# Nanobody design review: an *Anaerococcus tetradius* metallopeptidase

The target is a putative neutral zinc metallopeptidase from *Anaerococcus tetradius*.

Target sequence: MQLLQRWRSDFTLAYVLAHEVGHHVQNQLGIIKQTSELRKKLSVTDYNRVSVAKELQADYFAGLFAYYLKEKGYLEAGDIEEAMNVASTIGDDRIQEMARRNVYVDSFTHGSSEQIKEAFELGFKYHDINHSMKFFDDL

Starting nanobody, numbered sequentially along the chain: QVQLQESGGGLVQPGGSLRLSCAASGFTSGPIFMRWYRQAPGEEREFVAFISRSGRIKNYADSVKGRFTISRDNGKNTLYLQMNSLKPEDTAVYFCVANDVYKGDSWGQGTQVTVSS

Predicted structure:
Amino acid sequence: MQLLQRWRSDFTLAYVLAHEVGHHVQNQLGIIKQTSELRKKLSVTDYNRVSVAKELQADYFAGLFAYYLKEKGYLEAGDIEEAMNVASTIGDDRIQEMARRNVYVDSFTHGSSEQIKEAFELGFKYHDINHSMKFFDDL
Amino acid sequence: QVQLQESGGGLVQPGGSLRLSCAASGFTSGPIFMRWYRQAPGEEREFVAFISRSGRIKNYADSVKGRFTISRDNGKNTLYLQMNSLKPEDTAVYFCVANDVYKGDSWGQGTQVTVSS
Repeated sequence: MQLLQRWRSDFTLAYVLAHEVGHHVQNQLGIIKQTSELRKKLSVTDYNRVSVAKELQADYFAGLFAYYLKEKGYLEAGDIEEAMNVASTIGDDRIQEMARRNVYVDSFTHGSSEQIKEAFELGFKYHDINHSMKFFDDL
Repeated sequence: QVQLQESGGGLVQPGGSLRLSCAASGFTSGPIFMRWYRQAPGEEREFVAFISRSGRIKNYADSVKGRFTISRDNGKNTLYLQMNSLKPEDTAVYFCVANDVYKGDSWGQGTQVTVSS
């Protein structure tokens, strides 16, 4: 039982790291610069929409990374299903962590658990940069 | 290669109107936001307005709010700035700005707007 809890804990950590690597990709693509420039110019509600799109794209990149890990033989199909379940749970944990750190985003900055799972799934499915840009289409 | 080409500038009397256009091409995945900046002689470039991909999110500098309207036509890959009730203080070179995922921010060459009697 402790091994199962430790395995789920290690998988959660791996997901958090993949999501943060997704933010690194966003920085290289100039997305972080564009979105941070907007913080001073937008209402809280409008900036929350931008923040949700940005965070969902990072979850997309986590799915993209999972695709390449599976291609390299580091993951199996059951691991991908567990990653999608973890993605749903991480949304709530990230909202709580941001609240503890007093970050300038409100509780609407991460999308729903279902949106996060879908973003990860799309990243795994398409594993390219162009499809990752669709999260900004409704902005 | 990313290209941004502004047009529609010119000489106009105070209280007049102009419509600027910016034709965009060569983007890998298309910009999330398109923006207008302006630069008056001897001054730094200043933010004017921006618009999101769908046009749902727009924002304006306080100095132009209520007088200028930003819009875009994604079918034509063109950004617009409708400028009404122009003042001498609006005299500047106006730049279209967009981000490409691989090349970063790209700036047009600018179009001169001169508001003078």

All structures and binding outcomes here come from computation, not measurement.

## Round 1: S54G, R56K, K58T

With S54G, R56K and K58T in CDR2, predicted affinity rises. The starting nanobody has no reliable binding mode, but now its Gly54 and Lys56 form backbone-to-backbone hydrogen bonds with target Leu139, and Lys56 also packs against that leucine. Thr58 makes no lasting contact. Glycine may help the loop adopt this shape, though no substitution can be credited alone. All three enter the baseline.

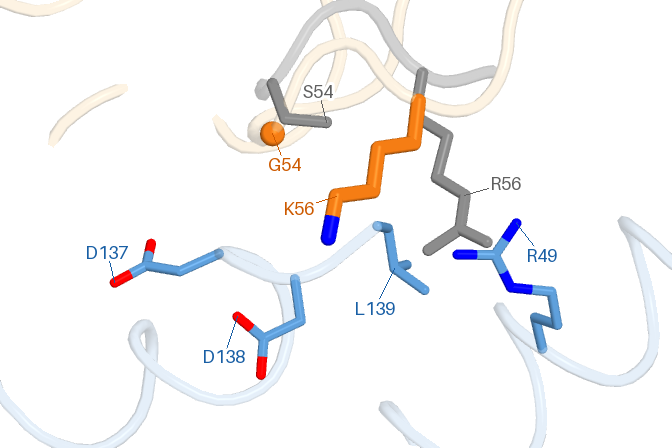
S54G and R56K near target Arg49, Asp137, Asp138 and Leu139, with old side chains gray, new ones orange and target residues blue. The close-ups each come from a single predicted structure, whose polar contacts are dashed; the text follows the consensus of the predictions, so the two can differ.

## Round 2: F33M, R53T

Predicted affinity falls with F33M in CDR1 and R53T in CDR2. In the baseline, Phe33 rests against target Gln34, Thr35, Leu38 and Phe136, while Arg53 lies on target Phe136 and forms a salt bridge with Asp137. The variant has no dependable placement, plausibly because it gives up both a flat aromatic surface and a charge pair.

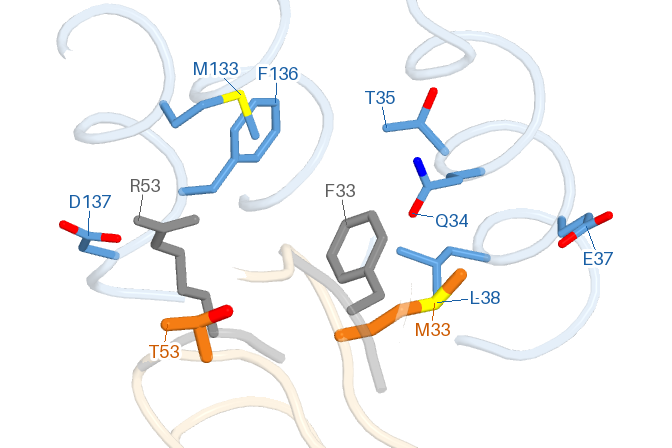
F33M and R53T with target Gln34, Thr35, Leu38, Phe136 and Asp137.

## Round 3: F33M, R53P, Y102F

Combining F33M, R53P and the CDR3 substitution Y102F makes predicted affinity fall sharply. The nanobody again loses its ring at 33 and its charge at 53, and the model cannot place it with confidence. Proline may also constrain CDR2. Tyr102 packs against target Ile129 in the baseline, but the effect of removing its hydroxyl cannot be separated from the rest.

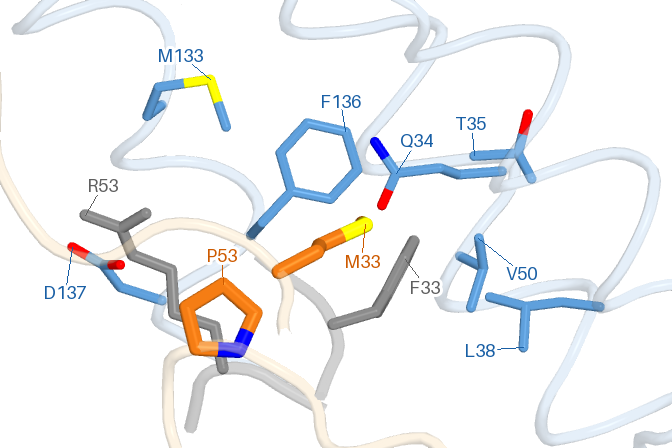
F33M and R53P beside target Gln34, Leu38, Phe136 and Asp137.

## Round 4: R53F, I57D

R53F and I57D, both in CDR2, bring a large fall in predicted affinity. Baseline Ile57 nestles against target Leu42, Asp46, Arg49 and Leu139. Aspartate would put a negative charge beside those leucines and Asp46, while phenylalanine at 53 cannot pair with target Asp137. Either could explain why no convincing complex emerges.

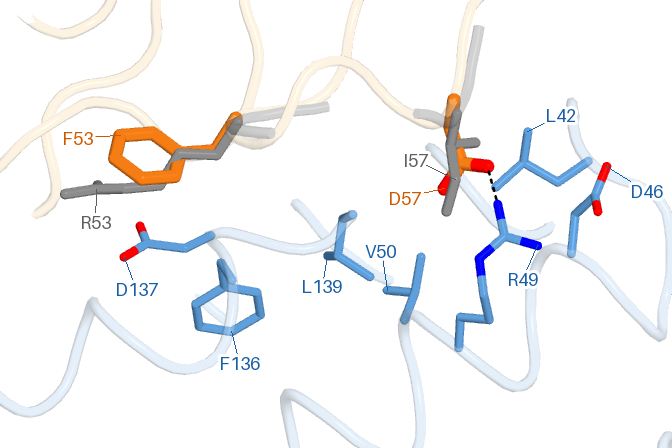
I57D and R53F among target Leu42, Asp46, Arg49, Phe136, Asp137 and Leu139.

## Round 5: G54R

Predicted affinity falls when G54R is made alone. Gly54 bonds to target Leu139 through its backbone, whereas the arginine variant has no well-defined position on the target. Despite the nearby target aspartates, added positive charge does not help, which suggests that this turn needs glycine's small size or flexibility.

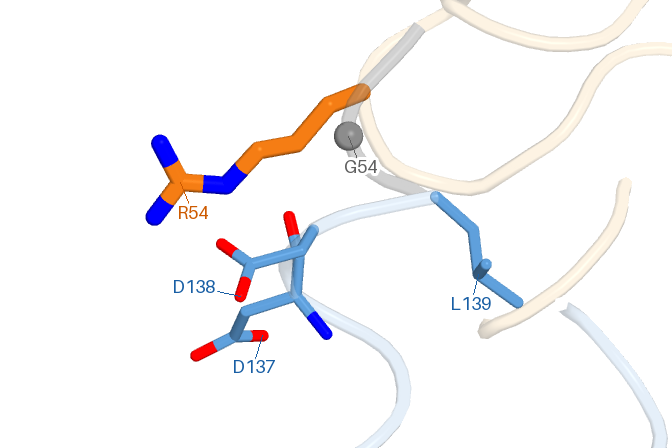
G54R next to target Asp137, Asp138 and Leu139.

## Round 6: Y102G

With Y102G in CDR3, predicted affinity rises. Tyrosine's packing against target Ile129 gives way to a backbone-to-backbone hydrogen bond between Gly102 and target Leu29. Elsewhere, nanobody Arg53 gains contact with target Met133, and Phe33 loses target Thr35. Removing the ring probably lets CDR3 bring its main chain closer. Gly102 joins the baseline.

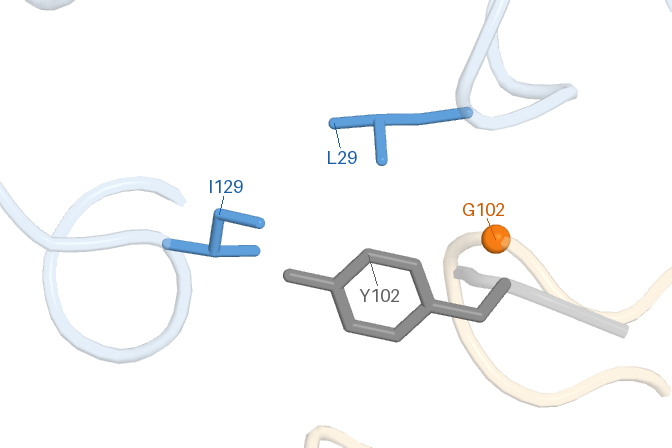
Y102G with target Leu29 and Ile129.

## Round 7: S52I, R53L

The CDR2 pair S52I and R53L makes predicted affinity fall. Ser52 packs against target Leu139 and hydrogen-bonds to its backbone; isoleucine drops that bond but reaches target Leu38 too. Leu53 holds no stable contact, forfeiting arginine's hold on target Met133, Phe136 and Asp137.

The backbone bonds to target Leu139 shift from nanobody Gly54 and Gly55 to Ile57. In CDR1, Ile32 gains a backbone bond to target Gln34 and Phe33 meets target Glu37, but Ser29 loses its bond to target Asn130. Losing arginine is a likely cost, though it is not isolated.

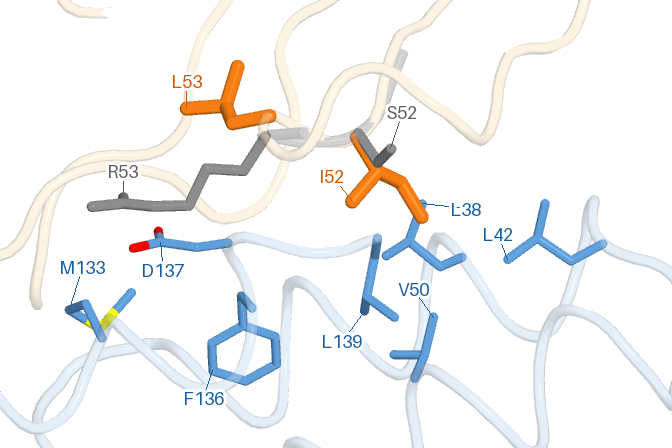
R53L and S52I near target Leu38, Met133, Phe136, Asp137 and Leu139.

## Round 8: G54V

G54V sends predicted affinity falling steeply. The baseline's Gly54 bond to target Leu139 is replaced by an uncertain placement of the whole nanobody. Branched, nonpolar valine and long, charged arginine both do worse than glycine, pointing to space or backbone geometry as the constraint.

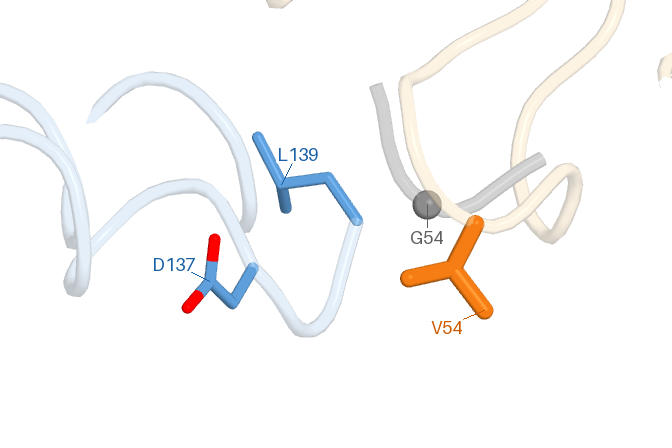
G54V beside target Asp137 and Leu139.

## Round 9: R53L, I57N

Predicted affinity falls a long way with R53L and I57N. Leucine cannot keep the salt bridge to target Asp137, and polar asparagine seems a poor replacement for isoleucine against target Leu42, Asp46 and Leu139. No reliable complex is predicted. As in round 4, the two positions change together, so their costs cannot be divided.

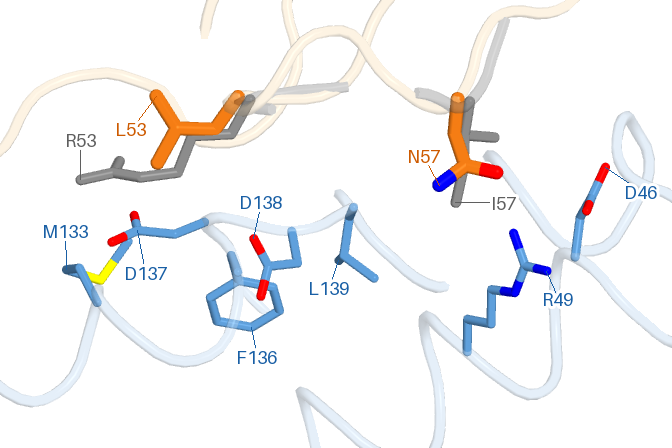
I57N and R53L with target Asp46, Arg49, Phe136, Asp137 and Leu139.

## Round 10: S52Q

On its own, S52Q produces a large fall in predicted affinity. Glutamine still packs against target Leu139 but lacks serine's hydrogen bond to that residue's backbone. It also misses the target Leu38 contact that isoleucine makes. The likely problem is a longer polar group in a leucine-lined site with no bonding partner.

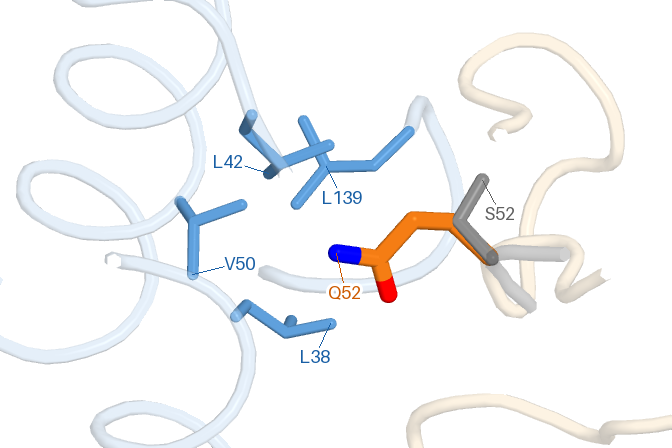
S52Q among target Leu38, Leu42, Val50 and Leu139.

## Round 11: F33Y, S52M

Predicted affinity rises with F33Y and S52M. Tyr33 preserves phenylalanine's packing on target Gln34 and Leu38 and adds a hydrogen bond to target Glu37. Met52 trades serine's hydrogen bond for packing against both target Leu38 and Leu139, a setting that suits a flexible, nonpolar chain.

Nanobody Ile57 gains a backbone bond to target Leu139 as Gly54 and Gly55 lose theirs, and Asn99 stops packing on target Gln34. Either substitution could drive the gain, and both enter the baseline.

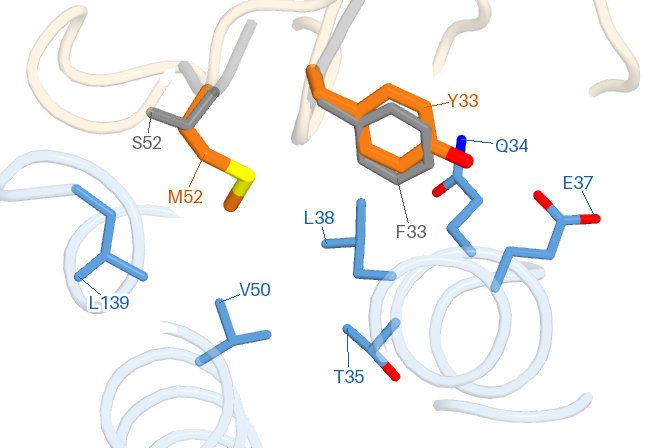
F33Y and S52M with target Gln34, Glu37, Leu38 and Leu139.

## Round 12: G30L

After G30L in CDR1, predicted affinity falls. Leucine, like glycine, only grazes target Met133. Nanobody Asn99 regains packing on target Gln34, but Ser29 loses its hydrogen bond to target Asn130. The added bulk may disturb CDR1 while burying little useful surface.

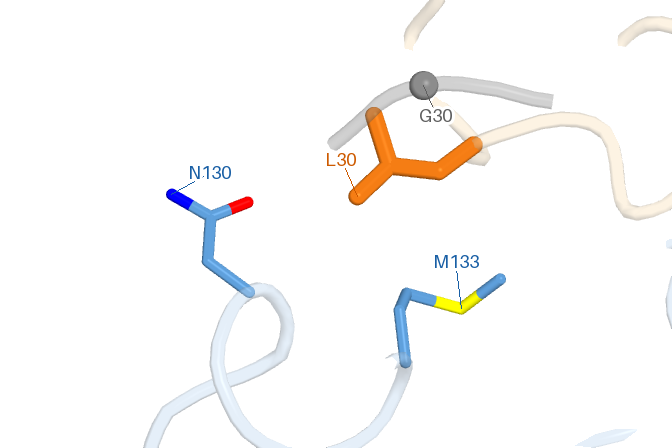
G30L near target Asn130 and Met133.

## Round 13: I32L, D105E

I32L in CDR1 and D105E in CDR3 leave predicted affinity about level. Leu32 keeps isoleucine's contacts with target Gln34 and Phe136 but not Ile31, and nanobody Phe50 loses target Lys41. Neither acid at 105 engages the target consistently. These conservative swaps appear tolerated, but the baseline keeps Ile32 and Asp105.

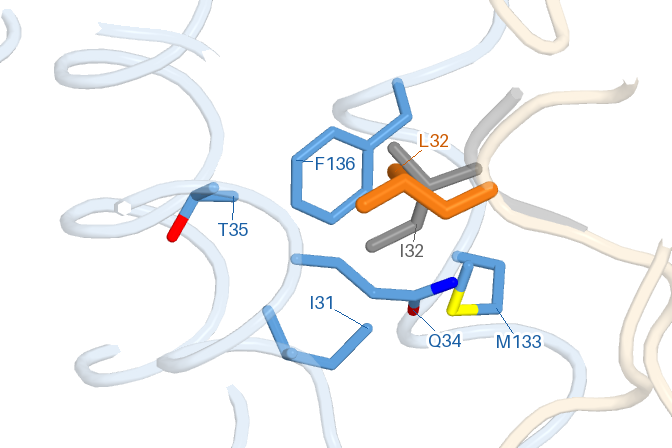
I32L against target Ile31, Gln34 and Phe136.

## Round 14: I32V, G54A, G102L

Together, I32V, G54A and G102L make predicted affinity fall sharply. Val32 loses target Ile31, keeps Gln34 and Phe136, and adds a backbone bond to Gln34. Where Gly54 only brushes the target, Ala54 packs on target Asp138 and bonds to the Leu139 backbone. Leu102 merely skims target Leu29, losing glycine's hydrogen bond.

Nanobody Arg35 also gains a salt bridge to target Glu37, Phe47 meets target Lys41, and Gly55 bonds to target Leu139 again. The contacts do not readily explain so large a fall, although replacing either glycine may strain its loop.

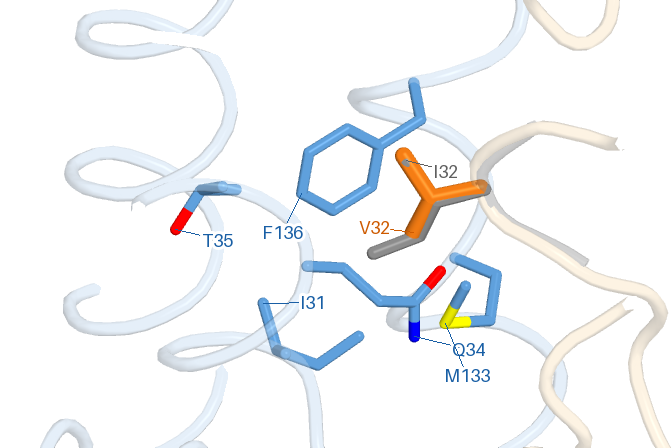
I32V beside target Ile31, Gln34 and Phe136.

## Round 15: I32W, F50Q, K56Y

A large fall in predicted affinity follows I32W with the CDR2 substitutions F50Q and K56Y. Trp32 extends isoleucine's contacts to target Thr35 and Met133. Tyr56 keeps the backbone bond to target Leu139 and adds packing there and on Asp138. However, Gln50 scarcely reaches target Leu38, whereas phenylalanine covers Leu38, Lys41 and Leu42.

Nanobody Asn59 gains target Leu42, but Ser29 loses target Asn130, and Tyr33 loses target Glu37 and Leu38. Tryptophan may crowd CDR1 while glutamine leaves a nonpolar patch uncovered; neither effect is isolated.

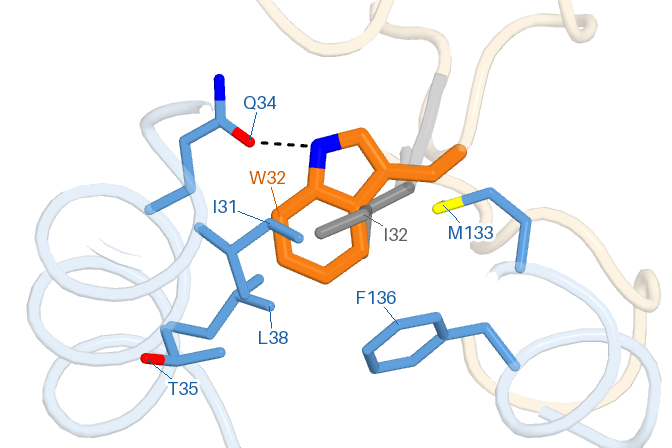
I32W among target Ile31, Gln34, Thr35, Met133 and Phe136.

## The final design

The best design is the round 11 baseline, carrying F33Y, S52M, S54G, R56K, K58T and Y102G. Its predicted affinity is far above the start's, and its interface is modelled with moderate confidence.

Final sequence: QVQLQESGGGLVQPGGSLRLSCAASGFTSGPIYMRWYRQAPGEEREFVAFIMRGGKITNYADSVKGRFTISRDNGKNTLYLQMNSLKPEDTAVYFCVANDVGKGDSWGQGTQVTVSS

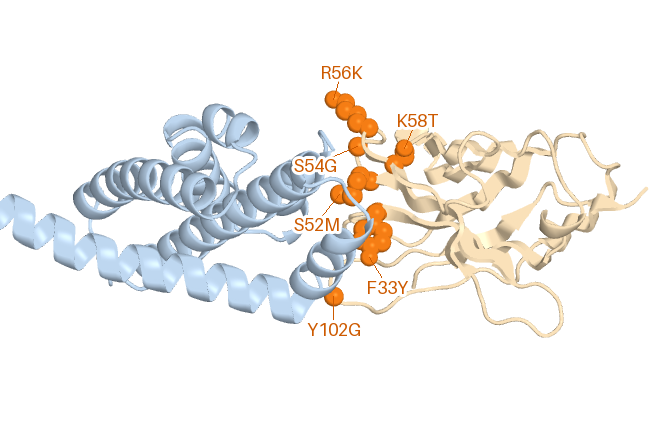
The final complex, with the target pale blue, the nanobody pale orange and side chains that differ from the start as orange spheres.

## What the target wants

The predictions favor nonpolar cover for target Leu38, Leu42 and Leu139, supplied by nanobody Phe50, Met52 and Ile57. Nanobody position 32 suits isoleucine or leucine against target Gln34 and Phe136. Tyr33 fits beside it, packing on target Leu38 and bonding to Glu37. Arg53 supplies a long, positive side chain that crosses target Met133 and Phe136 to reach Asp137; every variant replacing it fares worse, though always with other substitutions.

Main-chain bonds also hold the modelled interface: nanobody Lys56 and Ile57 bond to target Leu139, and Gly102 to target Leu29, with Val101 packing on Leu29 and Met133. Further hydrogen bonds join nanobody Ser29, Asn59 and Asn99 to target Asn130, the Lys41 backbone and Gln34, respectively.

The predictions favor keeping glycine at nanobody positions 30, 54 and 102. They argue against glutamine at 52 and, less directly, against polar replacements at 50 and 57 or tryptophan at 32. Added contacts are a poor guide when they come at the expense of existing packing and hydrogen bonds.